# Changing a nanobody against a VacJ-like lipoprotein

The target is a VacJ-like lipoprotein from Verrucomicrobiota, possibly just one domain of it: MKIQQLYRILFLATTVTSVAIAQDDAIDLDDLFADEFEEQSTVTINDPLEKYNRAIFKFNDSVYTSLVKPVARTYSNVMPDRVERGIENVFKNLKYPSRLVGNILQGRFGQAGKETGKFALNTTVGIGGIFRPSDDFEGLQTHDEDVGQAFARWGFGHGFYLVLPFTGPTSLRDFVGDFVDDAVEPINEPWSQIEDDTDRLILRVIEITNRLPAIMELYDSMRRSAIDPYSSVRDAYAQRRARQVAQ

The starting binder is a nanobody of 122 residues: QVQLQESGGGLVQAGGSLRLSCAAAGRTYGIYAIGWFRQAPGKEREFVGTMNLDSGGTYYADSVKGRFIISRDNAKNTVYLQMNSLKPEDTAVYYCAARAEDYYFPIRATYWGQGTQVTVSS

Residues are numbered sequentially along each chain, not by an antibody scheme. All structures and effects described here are computed predictions about the interface, not measurements.

The site is mostly helical and mixes greasy and charged surfaces. The target's F33 and F37 meet the binder's A33, F37, T50 and R99. In the binder's first loop, CDR1, R27 pairs with the target's D81, E84 and E217. In its third loop, CDR3, D102 and E101 pair with the target's R211 and R243 respectively, while I107 rests on the target's L218 and Y219.

Each variant is built on the incumbent, the best design so far, and compared with it.

## A100F and P106W

Changing A to F at position 100 and P to W at position 106 is predicted to impair binding. In CDR3, A100 only grazes the target's L218, while P106 sits against the target's P169, Y237 and R240. The variant cannot be placed reliably, so its contacts are unknown. Large rings may crowd the loop, but either change could be responsible, and neither is kept.

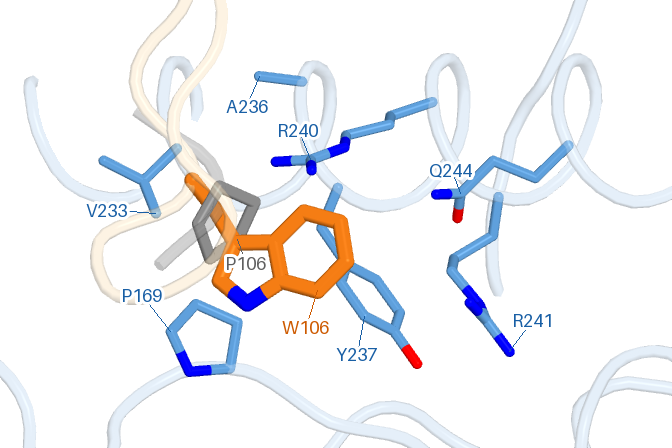
P106W near the target's P169, Y237 and R240, with the old side chain in gray, the new one in orange and target residues in blue. Only one of the repeated predictions is pictured each time, with dashes for its possible hydrogen bonds; the text follows the consensus of the predictions, so the two can differ.

## S55H and F105W

With S to H at position 55 and F to W at position 105, the variant ranks about the same. Both original residues make only glancing contact. H55, in CDR2, now reaches the target's F33 and Q247, and W105 lies against the target's I215. The added contacts bring no net gain, so the incumbent stays.

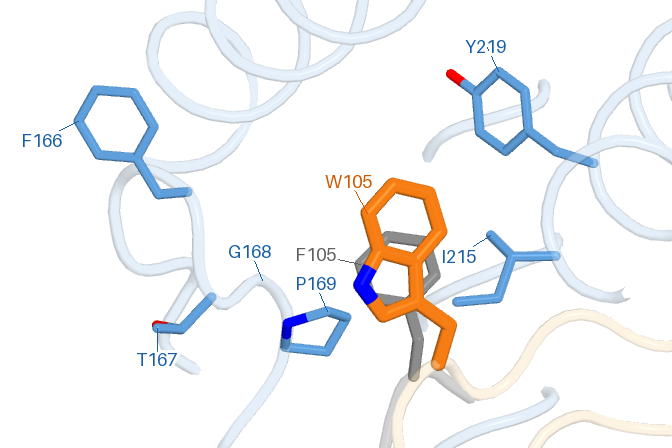
F105W beside the target's F166, T167, I215 and Y219.

## E101W and Y104Q

The variant with E to W at position 101 and Y to Q at position 104 is predicted to bind more weakly. Tryptophan cannot reproduce the salt bridge from E101 to the target's R243, and glutamine lacks the ring that Y104 lays against the target's K95 and R211. No dependable binding arrangement emerges to show which loss matters more. Both changes are dropped.

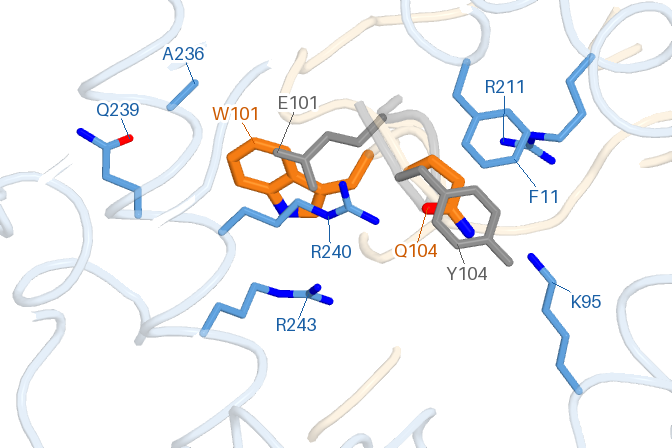
E101W and Y104Q with the target's K95, R211, R240 and R243.

## D102M and F105W

Combining D to M at position 102 with F to W at position 105 ranks worse and is discarded. The model finds no convincing placement for the binder. Since W105 was tolerated alongside H55, suspicion falls on methionine, which cannot form the salt bridge that D102 makes with the target's R211.

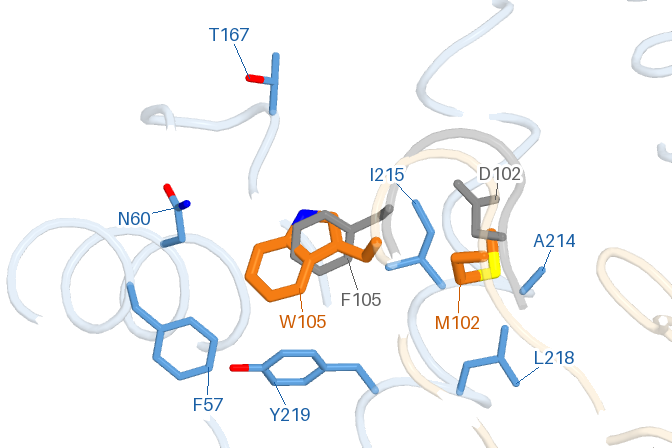
D102M and F105W near the target's T167, A214, I215 and L218.

## S55Y and E101W

Changing S to Y at position 55 and E to W at position 101 is predicted to impair binding, so the incumbent stands. Again the binder's position is uncertain. S55 only brushes the target's H143, whereas E101 has a charged partner to lose. Two setbacks involving W101 suggest that the acid matters, though tyrosine could contribute here.

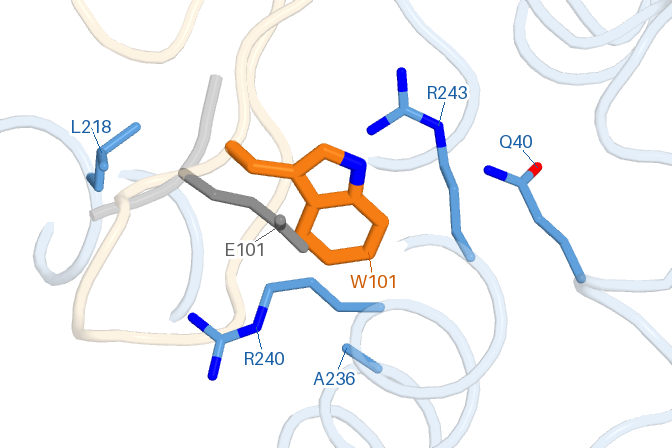
E101W near the target's A236, R240 and R243.

## Y103S and P106R

With Y to S at position 103 and P to R at position 106, the variant ranks worse and is set aside. In the incumbent, Y103 lies against the target's D144 and its backbone hydrogen-bonds to the target's R240. Serine may be too short to reach D144, and R106 would put a positive charge near R240. Without a trustworthy model of the complex, these remain guesses.

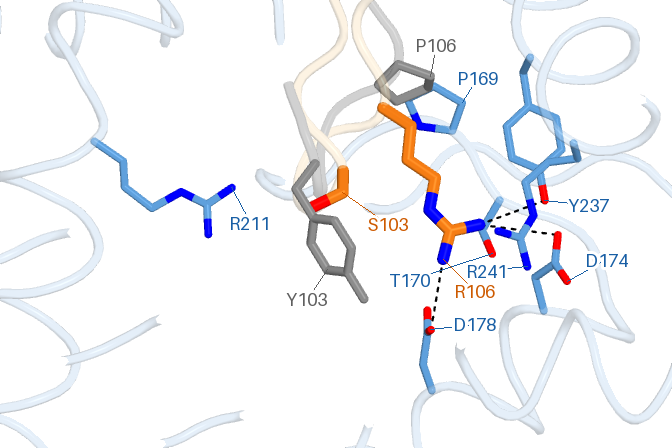
Y103S and P106R with the target's P169, D178, R211 and Y237.

## R27G and N52D

Changing R to G at position 27 and N to D at position 52 leaves predicted binding essentially unchanged, and the incumbent remains. Glycine gives up the hydrogen bond to the target's S76 and the salt bridges to D81, E84 and E217. In CDR2, N52 only skims the target's Q247, while D52 settles against the target's F33. Exposed salt bridges may contribute little because water competes for the charges, or D52 may offset their loss.

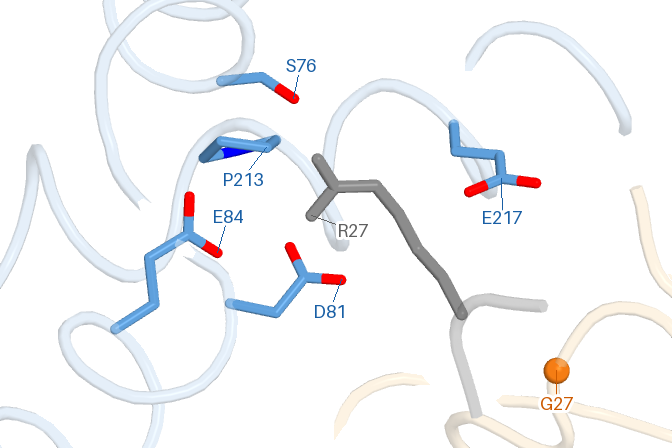
R27G facing the target's S76, D81, E84 and E217.

## F105P and R108L

The variant carrying F to P at position 105 and R to L at position 108 is predicted to bind more weakly. Proline removes an aromatic ring and constrains the CDR3 backbone, while leucine cannot keep the hydrogen bond from R108 to the target's Q239. The binder has no reliable placement, so the cause is unresolved. Neither change is retained.

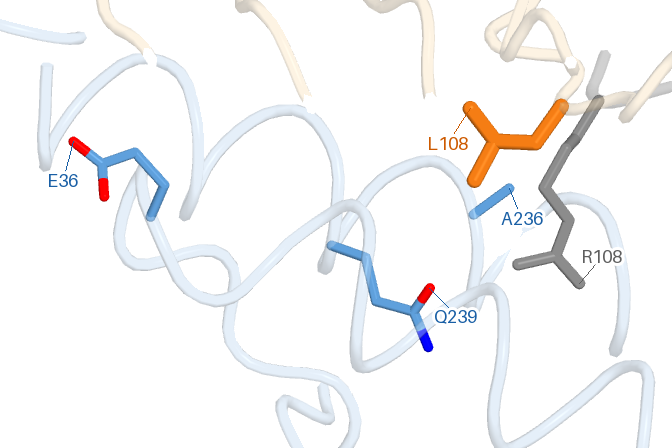
R108L beside the target's E36, A236 and Q239.

## G30F and R108E

Changing G to F at position 30 and R to E at position 108 is predicted to improve binding. G30 has no lasting contact, but the binder's F30 covers the target's A214, taking over from Y29, which moves against the target's R85. E108 trades the Q239 hydrogen bond for salt bridges to the target's R240 and R243, despite lying close to the target's like-charged E36.

The binder also shifts: its E101 pairs with R240, and its Y103 leaves D144. An acid plausibly suits this arginine-rich patch, though the new ring may matter as much. This variant becomes the incumbent.

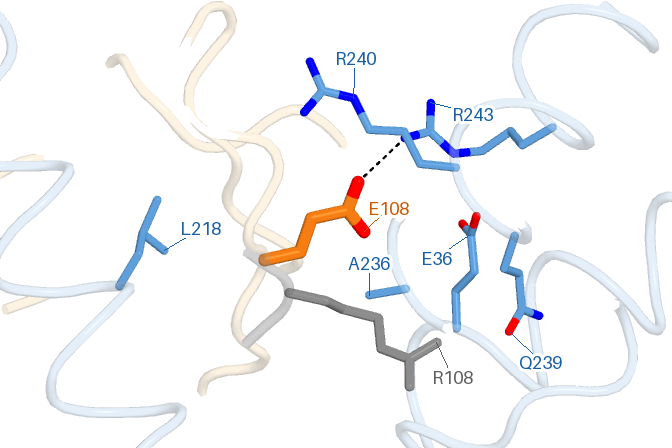
R108E among the target's E36, Q239, R240 and R243.

## Y29W and N52D

With Y to W at position 29 and N to D at position 52, the design is predicted to bind more tightly. Y29 touches the target's E84 and R85, hydrogen-bonding to the former. The broader W29 spreads across D81, E84, R85 and E88, probably using the carbon-rich parts of these charged side chains. D52 turns a faint contact with the target's H143 into a hydrogen bond, while the binder's R27 loses its bridges to D81 and E217.

N52D brought no net gain earlier, but with a different partner change and incumbent, so W29 cannot take sole credit. Both are carried forward.

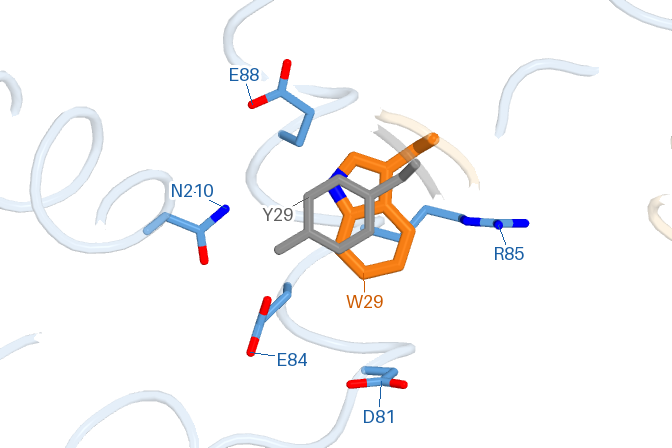
Y29W against the target's D81, E84, R85 and E88.

## Y103K and P106Q

Changing Y to K at position 103 and P to Q at position 106 ranks better. Y103 by now makes little contact, whereas the long, positive K103 forms a salt bridge with the target's D144. Q106 gives up proline's contacts with the target's V233 and A236 but keeps P169 and Y237, and it hydrogen-bonds to R240, as proline's backbone did. Elsewhere, the binder's R27 regains E217 and its E101 loses R243.

Position 106 can therefore be replaced. Glutamine may fit because it is slimmer than tryptophan and lacks arginine's charge. Both changes join the incumbent.

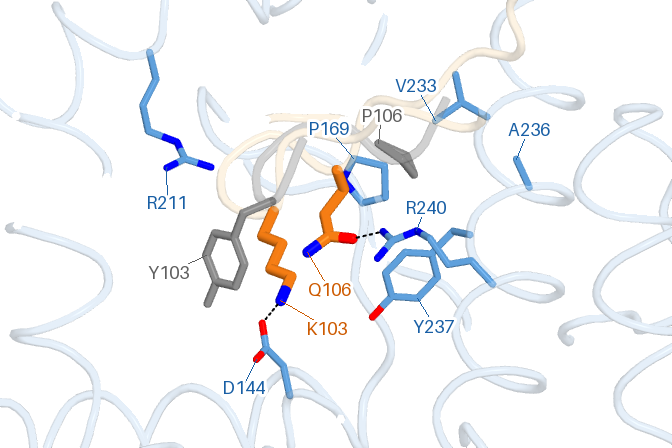
Y103K and P106Q with the target's D144, P169, Y237 and R240.

## E101W and F105L

Making E to W at position 101 and F to L at position 105 is predicted to impair binding. W101 lies against the target's R240 and Q244 but forfeits the salt bridge to R240. F105 now nestles among the target's F166, T167, I208 and I215, and the smaller leucine keeps only T167 and I215. The binder's Y32 also loses the target's E36. Lost charge pairing and looser packing could both contribute, and the incumbent stays.

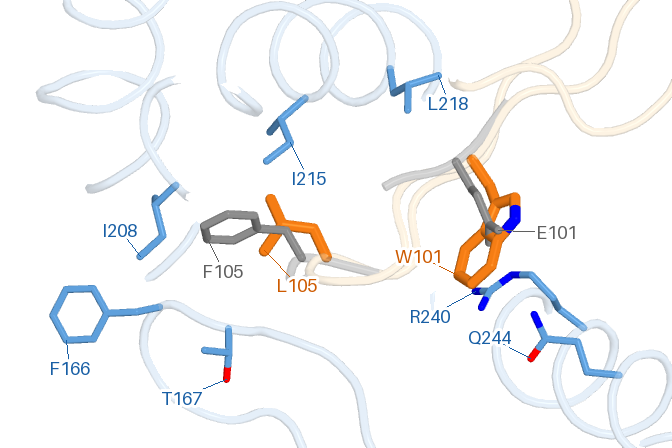
E101W and F105L with the target's F166, I208, I215 and R240.

## Y32F and D102F

The variant with Y to F at position 32 and D to F at position 102 ranks far worse and is rejected. Without its hydroxyl, the binder's residue 32 cannot hydrogen-bond to the target's E36. F102 abandons the R211 salt bridge for contact with the target's A214 and L218. The binder shifts, and its framework R45 loses the target's E38. New greasy contacts seem a poor substitute for these polar anchors.

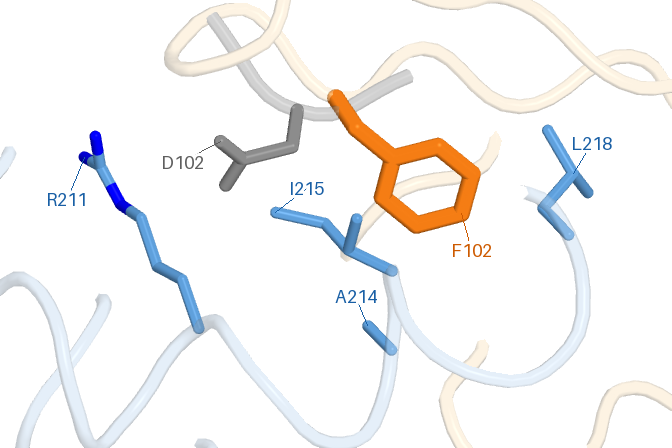
D102F near the target's R211, A214, I215 and L218.

## T28V and F30P

With T to V at position 28 and F to P at position 30, the design is predicted to bind much more weakly, and neither change is kept. Either residue at 28 just grazes the target's R85. P30 loses the contact with the target's A214, and the binder's R27 and W29 also shed contacts, although R27 regains D81. Proline may both remove useful packing and distort CDR1, but valine's share is unknown.

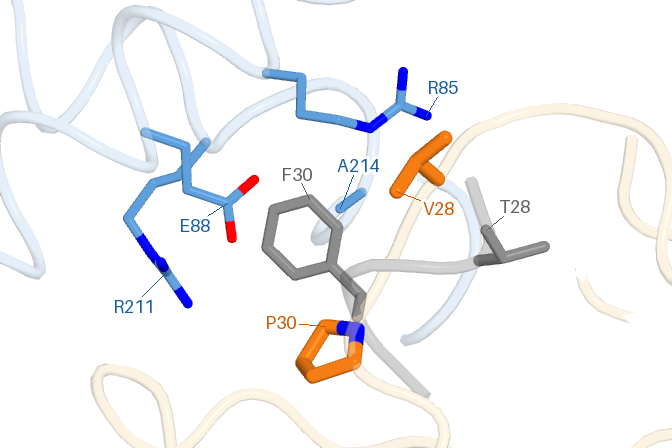
T28V and F30P near the target's R85, E88, R211 and A214.

## The resulting design

The overall best design carries Y29W, G30F, N52D, Y103K, P106Q and R108E. It ranks far better than the start, and its interface is predicted with confidence.

Its sequence is: QVQLQESGGGLVQAGGSLRLSCAAAGRTWFIYAIGWFRQAPGKEREFVGTMDLDSGGTYYADSVKGRFIISRDNAKNTVYLQMNSLKPEDTAVYYCAARAEDKYFQIEATYWGQGTQVTVSS

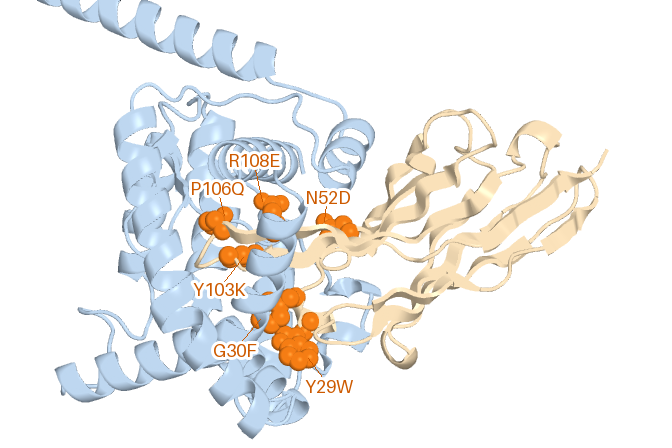
The final complex, with the target in pale blue, the binder in pale orange and side chains that differ from the start as orange spheres.

## What this target wants

Because changes came in pairs, preferences at single positions are inferences. In CDR3, the predictions favor matched charges: acids at binder positions 101, 102 and 108 facing the target's R240 and R211, and lysine at 103 facing its D144. They favor aromatic rings at 104 and 105 and glutamine at 106, with the unchanged I107 covering the target's L218 and Y219.

In CDR1, they favor broad rings at 29 and 30, over the target's D81–E88 stretch and A214, and a tyrosine at 32 that can hydrogen-bond to the target's E36. In CDR2, aspartate at 52 suits the target's H143. The target's F33 and F37 stay covered by binder residues including A33, F37 and T50, which were never varied. The salt bridges of the binder's R27 may be more dispensable than they look.

The predictions argue against hydrophobic replacements for the acids at 101 and 102, proline at 30 or 105, and tryptophan or arginine at 106. At this site, added bulk seems most useful where it covers available surface without displacing a charged or hydrogen-bonded anchor.